# Mutating a minibinder against a TlpA family disulfide reductase

This site on a TlpA family protein disulfide reductase from Oxalobacteraceae posed a problem of mixed chemistry. Its loops and short helical stretches placed aromatic and aliphatic side chains beside aspartates and arginines, so a binder had to cover oily surface without burying unpaired charges. All structures and outcomes here were computed, and remain plausible predictions untested by experiment.

Target sequence: MFRPLLAALLCACALQVQAAPFTLTDTAGATHALADYRGKWVVVNVWASWCAPCLAEMPELEALSRGHADLVVLGLAADGLDARRVDQFAQRLGVSYPVIAGDDQALRQFRLRAFPTTVVYNPQGEQALVKEGRVTRAEIEGLIAAAQAARPGLALNAH

Starting binder, 83 residues: SSLLARIAKHIIDLSPQLFEKNKDNPLVKAMREVAEKGLDNKTAGELLLKAADAVKDSDSVLIRLLAARVPQMIKDVAEAEAQ

Modelled complex:
Amino acid sequence: MFRPLLAALLCACALQVQAAPFTLTDTAGATHALADYRGKWVVVNVWASWCAPCLAEMPELEALSRGHADLVVLGLAADGLDARRVDQFAQRLGVSYPVIAGDDQALRQFRLRAFPTTVVYNPQGEQALVKEGRVTRAEIEGLIAAAQAARPGLALNAH
Amino acid sequence: SSLLARIAKHIIDLSPQLFEKNKDNPLVKAMREVAEKGLDNKTAGELLLKAADAVKDSDSVLIRLLAARVPQMIKDVAEAEAQ
């Protein structure tokens, strides 16, 4: 009767795997790692200065960012512009959330196929949405509301 | 010059570092040719679609995303010219 420990080892292998982390540096030189935002929703919006549908959704994302203290928007530019030009373009659009001049190293942290793309992470750092195409404030708020209904309070499954 | 040629020039002017860094890339070359020669929409569209397909598996995310926009650019131009 010398096998009581094998079951404990197998249980340890069932640990949850979090979404792959990202680390981005914005146009002001500040670093944004996914792990820095535990407890908050994180919206990564992939855009380009010449992408009309990308520009059309950015006022929605600005409003979302201003309306929710528990939500962070990060604007990842994928047009090959330097940080100065990305920042100037974002300012012209009235965008106040951090923007990143994405190079291939930054962009490879995401599985991108199209413009625009929006990736949403929940407060646990799990990927909750990948939207290819235009996104709205209401779509993201609906996602948050549905997630809160599914996990009221601390939705631990300790049992 | 055609609308598609003007759009190609606009994208090049907004992304000069991407186009210089990738000057030997087939899609970059095609976009420069379309913009510089002012090719008509049909000739430009055929050239850009061929070049976009040739680079769809590029190691550069920026090039893949640019290539992915080509079909919609052509569709948008065709719709605009029909009005």

## 1. Isoleucine 63 to valine, arginine 69 to phenylalanine

In the binder's fifth helix, Ile63 had no steady target contact, while Arg69 lay against the target's Trp50. The variant outperformed the starting design in silico, and both mutations were kept. Phe69 reached the target's Trp50, Cys51 and Phe115, and the binder's Leu14 added target Ser49. An aromatic ring probably suited this nonpolar patch, although Val63, still without contacts, may have contributed.

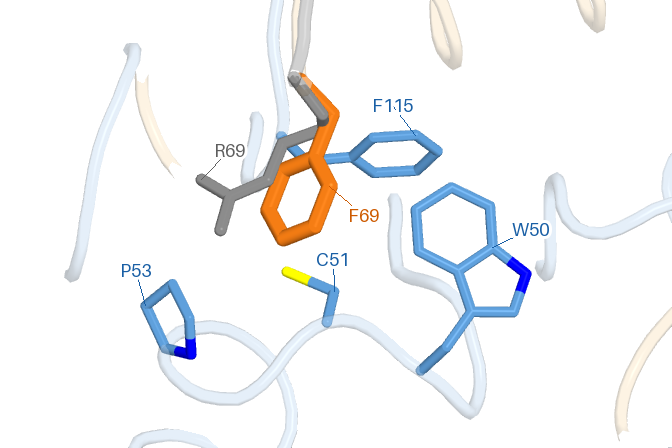
Arginine 69 to phenylalanine, with the old side chain gray, the new one orange, and target Trp50, Cys51, Pro53 and Phe115 blue. The close-ups each come from a single predicted structure, whose polar contacts are dashed; the text goes by what most predictions agree on, which may be fewer bonds.

## 2. Leucine 14 to glutamine, phenylalanine 69 to histidine

Binder Leu14, in the first helix, rested on target Ser49 and Trp50, and Phe69 covered Trp50, Cys51 and Phe115. The variant performed about as well in silico as the best design so far and was not adopted. Gln14 only grazed the target, but His69 kept phenylalanine's partners, suggesting that another flat ring could serve there.

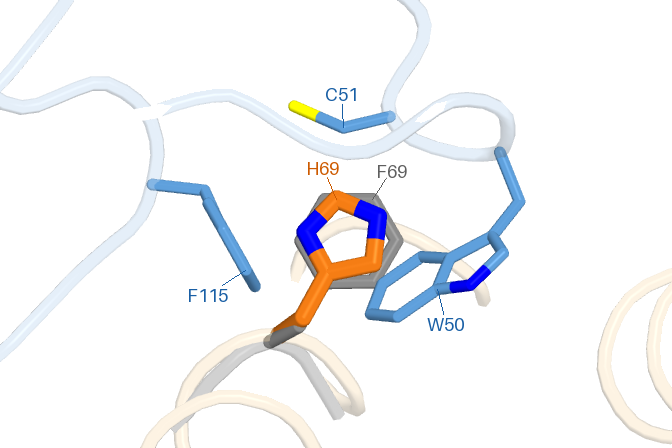
Phenylalanine 69 to histidine, beside target Trp50, Cys51 and Phe115.

## 3. Leucine 14 to phenylalanine, leucine 62 to tyrosine

Binder Leu14 touched target Ser49 and Trp50. Leu62, in the fifth helix, nestled against target Ala78, Asp79, Gly80 and Leu107, its backbone hydrogen-bonded to Asp104. A far weaker binder was predicted. Phe14 made little contact and Tyr62 retained only Asp79; binder Val61 also lost its bond to Asp104, though His10 gained target Trp50. The rings may have been too bulky.

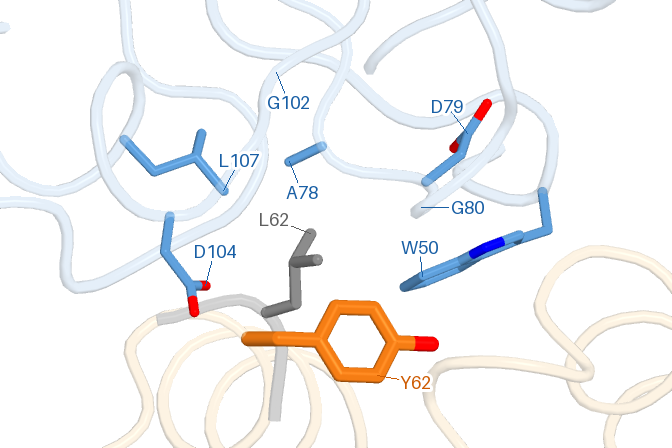
Leucine 62 to tyrosine, with target Trp50, Ala78, Asp79, Gly80, Asp104 and Leu107.

## 4. Leucine 62 to glutamine, phenylalanine 69 to valine

Binder Leu62 sat between the target's Ala78 loop and Leu107, while Phe69 spanned Trp50, Cys51 and Phe115. This variant underperformed badly in silico. Gln62 kept Leu107 and bonded to the target's Gly102 backbone, but left the loop and Asp104; Val69 reached only Trp50. The new bond apparently could not offset the lost nonpolar packing.

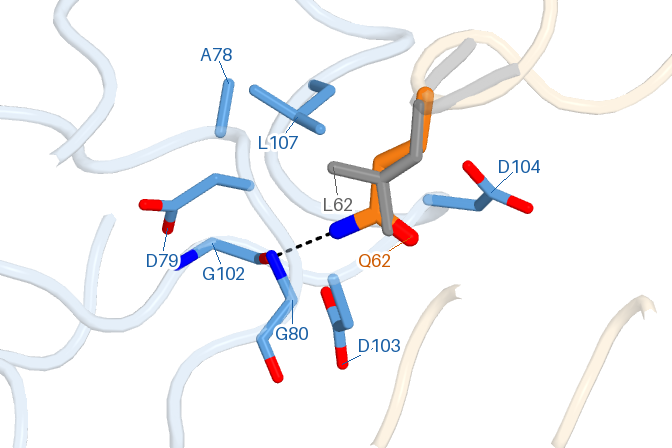
Leucine 62 to glutamine, near target Ala78, Asp79, Gly80, Gly102, Asp104 and Leu107.

## 5. Leucine 65 to isoleucine, leucine 66 to isoleucine

On the binder's fifth helix, Leu65 lay along the target loop from Leu112 to Phe115, and Leu66 met Trp50. The variant was expected to be a much weaker binder. It could not be placed reliably on the target, so contacts offered no explanation. Isoleucine branches close to the backbone, which might have disturbed the helix or its fit.

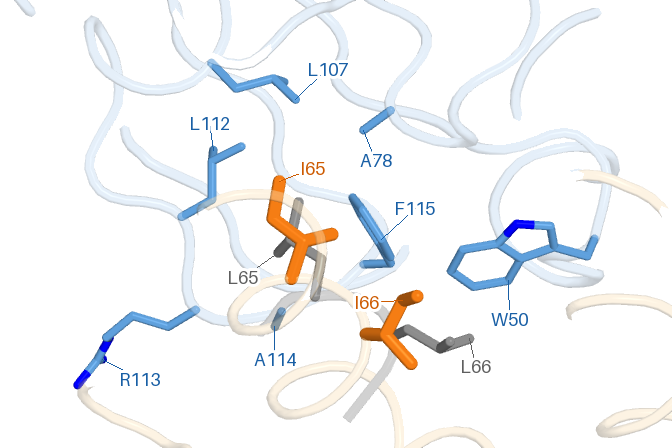
Leucines 65 and 66 to isoleucine, with target Trp50, Ala78, Leu107 and Leu112 through Phe115.

## 6. Leucine 3 to glutamine, glycine 45 to alanine

Neither Leu3, in the binder's first helix, nor Gly45, in its fourth, touched the target consistently. The variant outperformed the best design so far in silico and replaced it. Both positions stayed out of contact, while binder Gln72 gained a hydrogen bond to the target's Phe115 backbone. The effect was presumably indirect, perhaps because alanine favors helices more than glycine does.

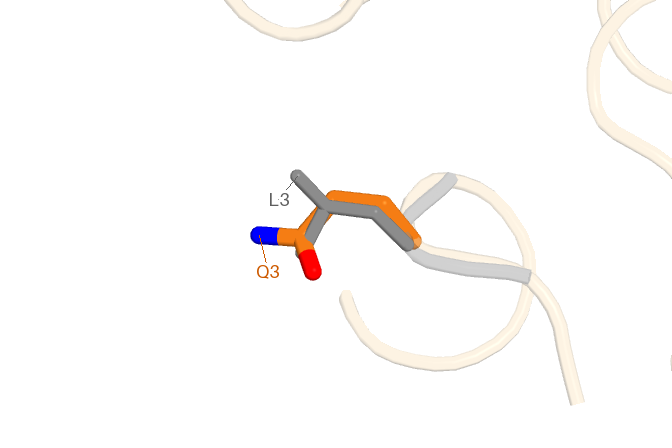
Leucine 3 to glutamine, with no target residue near enough to draw.

## 7. Isoleucine 11 to phenylalanine, leucine 62 to tyrosine

Ile11, in the binder's first helix, leaned on target Trp50, and Leu62 adjoined the Ala78 loop and Leu107. Predicted binding was far weaker. Phe11 still met Trp50, but Tyr62 only skimmed the surface. Binder Leu14 and Ser15 left Trp50 for target Leu81 and Gly80, respectively, suggesting that added bulk had displaced the binder.

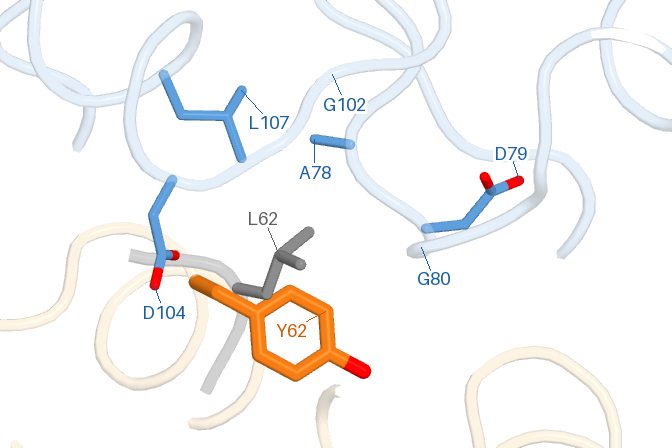
Leucine 62 to tyrosine, alongside target Ala78, Asp79, Gly80, Asp104 and Leu107.

## 8. Isoleucine 11 to threonine, phenylalanine 69 to leucine

Binder Ile11 and Phe69 both contacted target Trp50, with Phe69 also reaching Cys51 and Phe115. In silico, the variant underperformed by a wide margin. No dependable bound arrangement emerged. Smaller side chains may have left Trp50 poorly covered, but there were no reliable contacts to confirm this.

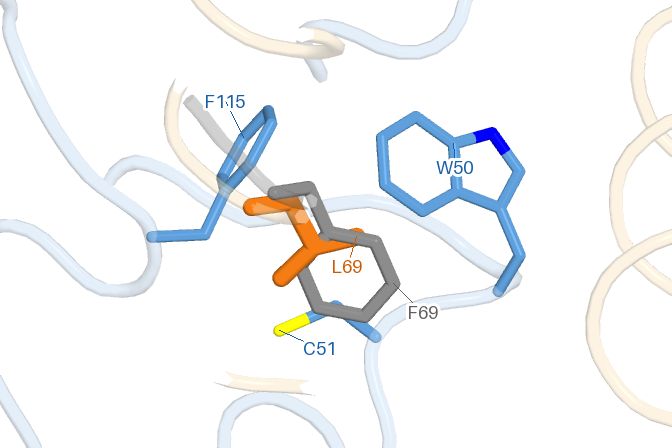
Phenylalanine 69 to leucine, next to target Trp50, Cys51 and Phe115.

## 9. Glutamine 17 to glycine, leucine 66 to aspartate

Gln17, in the binder's second helix, brushed target Gly80, Asp82 and Arg85, while Leu66 rested on Trp50. A much weaker binder was expected from this pair. Gly17 had no steady contact, and Asp66 stayed against Trp50, where burying a charge was probably costly. Binder Ser15 lost its hydrogen bond to Trp50, and Leu14 and Leu62 slipped off target Ser49 and Asp79, respectively.

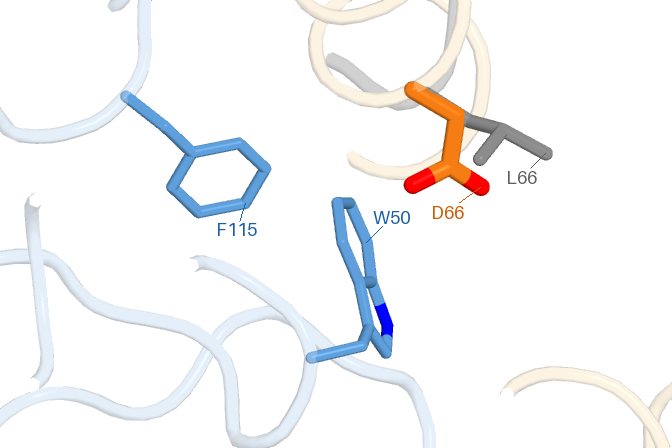
Leucine 66 to aspartate, with target Trp50 and Phe115.

## 10. Alanine 8 to valine, leucine 65 to methionine

Ala8, in the binder's first helix, had no steady target contact; Leu65 lined target Leu112, Arg113, Ala114 and Phe115. The variant was expected to be a stronger binder and became the best design so far. Val8 made no steady contact either, and Met65 kept the same partners, leaving the gain unexplained by contacts. Flexible, unbranched methionine may have followed the loop more closely.

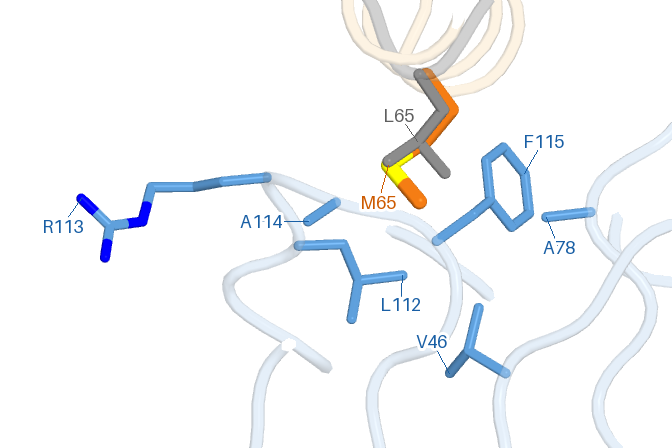
Leucine 65 to methionine, among target Val46, Ala78 and Leu112 through Phe115.

## 11. Glutamine 17 to lysine, methionine 65 to leucine

Binder Gln17 now hydrogen-bonded to target Asp82, and Met65 followed the loop from Leu112 to Phe115. The variant underperformed in silico. Lys17 formed a salt bridge with Asp82, while Leu65 missed Ala114. An exposed ion pair often adds little, and may not have repaid the looser packing.

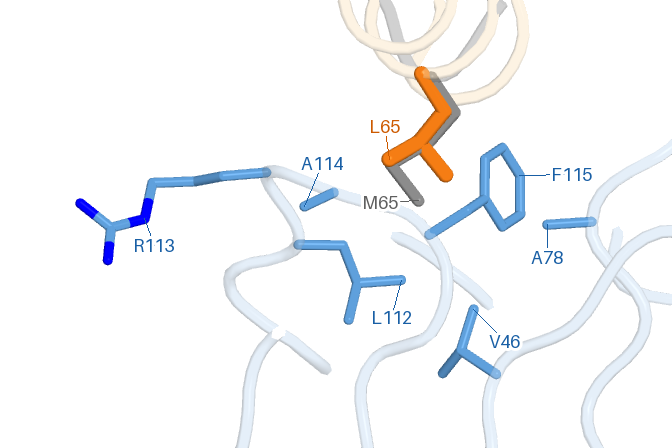
Methionine 65 to leucine, among target Val46, Ala78 and Leu112 through Phe115.

## 12. Isoleucine 11 to leucine, valine 61 to aspartate

Binder Ile11 touched target Trp50. Val61, in the fifth helix, packed against target Leu107 and Arg108 and bonded through its backbone to Asp104. The variant was predicted to bind far more weakly. Leu11 kept Trp50, and Asp61 gained a salt bridge with Arg108 but sat close to the like charge of Asp104. Repulsion may have shifted the binder, whose Ser15 lost its bond to Trp50.

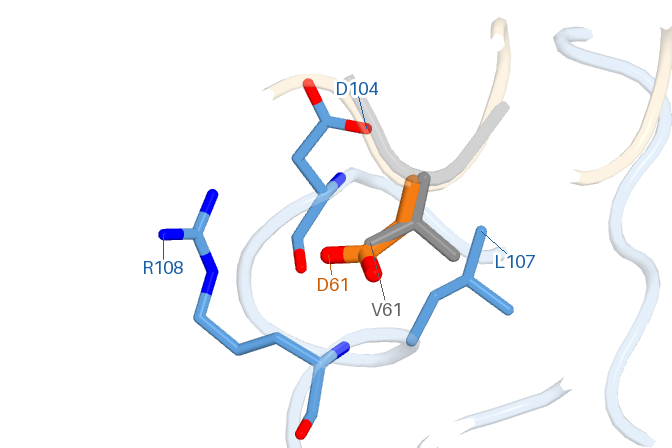
Valine 61 to aspartate, with target Asp104, Leu107 and Arg108.

## 13. Methionine 65 to leucine, phenylalanine 69 to glutamate

Binder Met65 and Phe69 shared target Phe115, with Met65 extending to Leu112 and Phe69 to Trp50 and Cys51. A weaker binder was expected. Leu65 preserved the loop contacts, whereas Glu69 held only Phe115. A carboxylate was probably a poor substitute for the ring, though leucine could also have contributed.

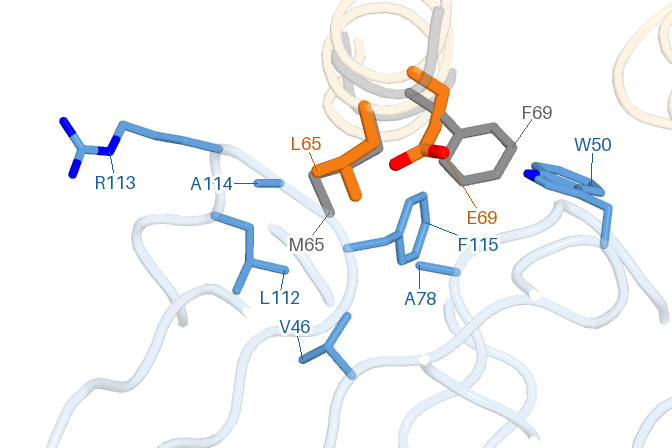
Methionine 65 to leucine and phenylalanine 69 to glutamate, with target Trp50 and Leu112 through Phe115.

## 14. Leucine 62 to lysine, methionine 65 to leucine

Binder Leu62 met the target's Ala78 loop, Asp104 and Leu107, and Met65 lay along Leu112 through Phe115. This combination underperformed in silico. Leu65 kept those partners, and Lys62 formed a salt bridge with Asp104 and a hydrogen bond to the target's Gly102 backbone. However, binder Ser60 and Val61 lost their hydrogen bonds to Asp104, so lysine seemingly disrupted an existing network.

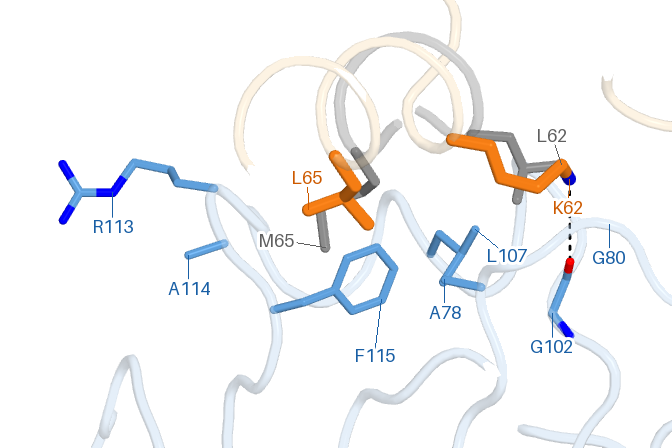
Leucine 62 to lysine and methionine 65 to leucine, with target Ala78, Gly80, Gly102, Leu107 and Arg113 through Phe115.

## 15. Glutamine 17 to asparagine, leucine 62 to methionine

Binder Gln17 bonded to target Asp82, while Leu62 packed against Ala78, Asp79, Gly80 and Leu107. The variant was expected to be a weaker binder. Asn17, perhaps too short for Asp82, only grazed Gly80. Met62 traded Asp79 and Gly80 for Asp103, and binder Met65 lost target Arg113, suggesting a less snug fit.

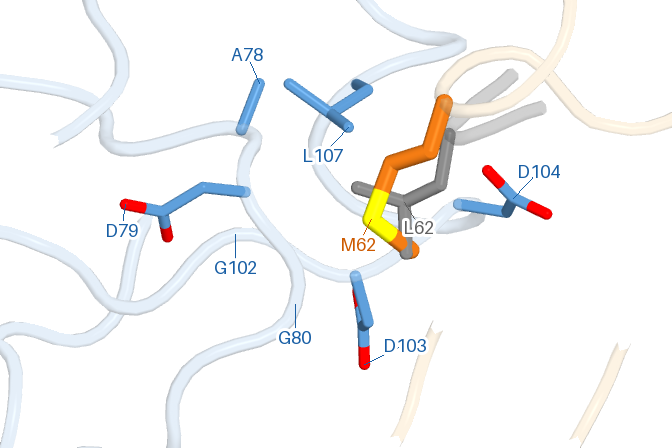
Glutamine 17 aside, leucine 62 to methionine is shown with target Ala78, Asp79, Gly80, Asp103, Asp104 and Leu107.

## The final design

The best design overall was variant 10, which far outperformed the start in silico and had a confidently modelled interface. It carried Gln3, Val8, Ala45, Val63, Met65 and Phe69.

Final sequence: SSQLARIVKHIIDLSPQLFEKNKDNPLVKAMREVAEKGLDNKTAAELLLKAADAVKDSDSVLVRMLAAFVPQMIKDVAEAEAQ

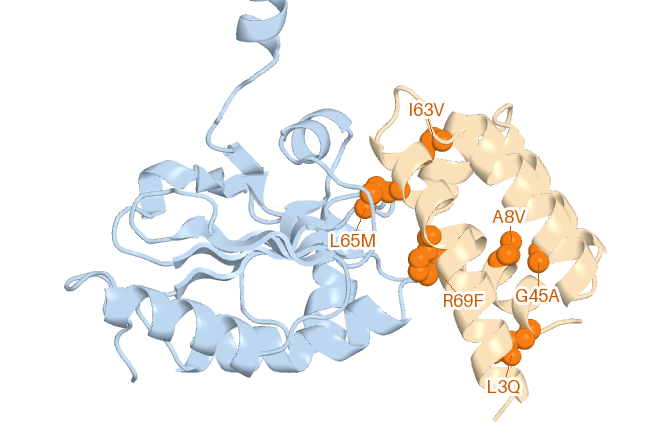
The final complex, with the target pale blue, the binder pale orange and the side chains that differ from the start as orange spheres.

## What the predictions favored

The predictions favored nonpolar cover for target Trp50 from binder Ile11, Leu14 and Leu66, although glutamine at 14 was tolerated in one pairing. Position 69 suited a flat ring, phenylalanine or possibly histidine, reaching Trp50, Cys51 and Phe115. Leucine was preferred at 62, between the target's Ala78 loop and Leu107, with a small nonpolar residue at 61 and methionine at 65 along Leu112 through Phe115.

Neutral hydrogen bonds framed this core: binder Ser15 to target Trp50 and Asp79, Gln17 to Asp82, the Asp59 backbone to Arg108, and Ser60 and the backbones of 61 and 62 to Asp104.

The predictions disfavored variants with tyrosine or polar residues at 62, acids at 61, 66 or 69, aliphatic replacements for the ring at 69, or isoleucines at both 65 and 66. No variant with a new salt bridge came out ahead. Because mutations were always paired, each single-position preference remained an inference.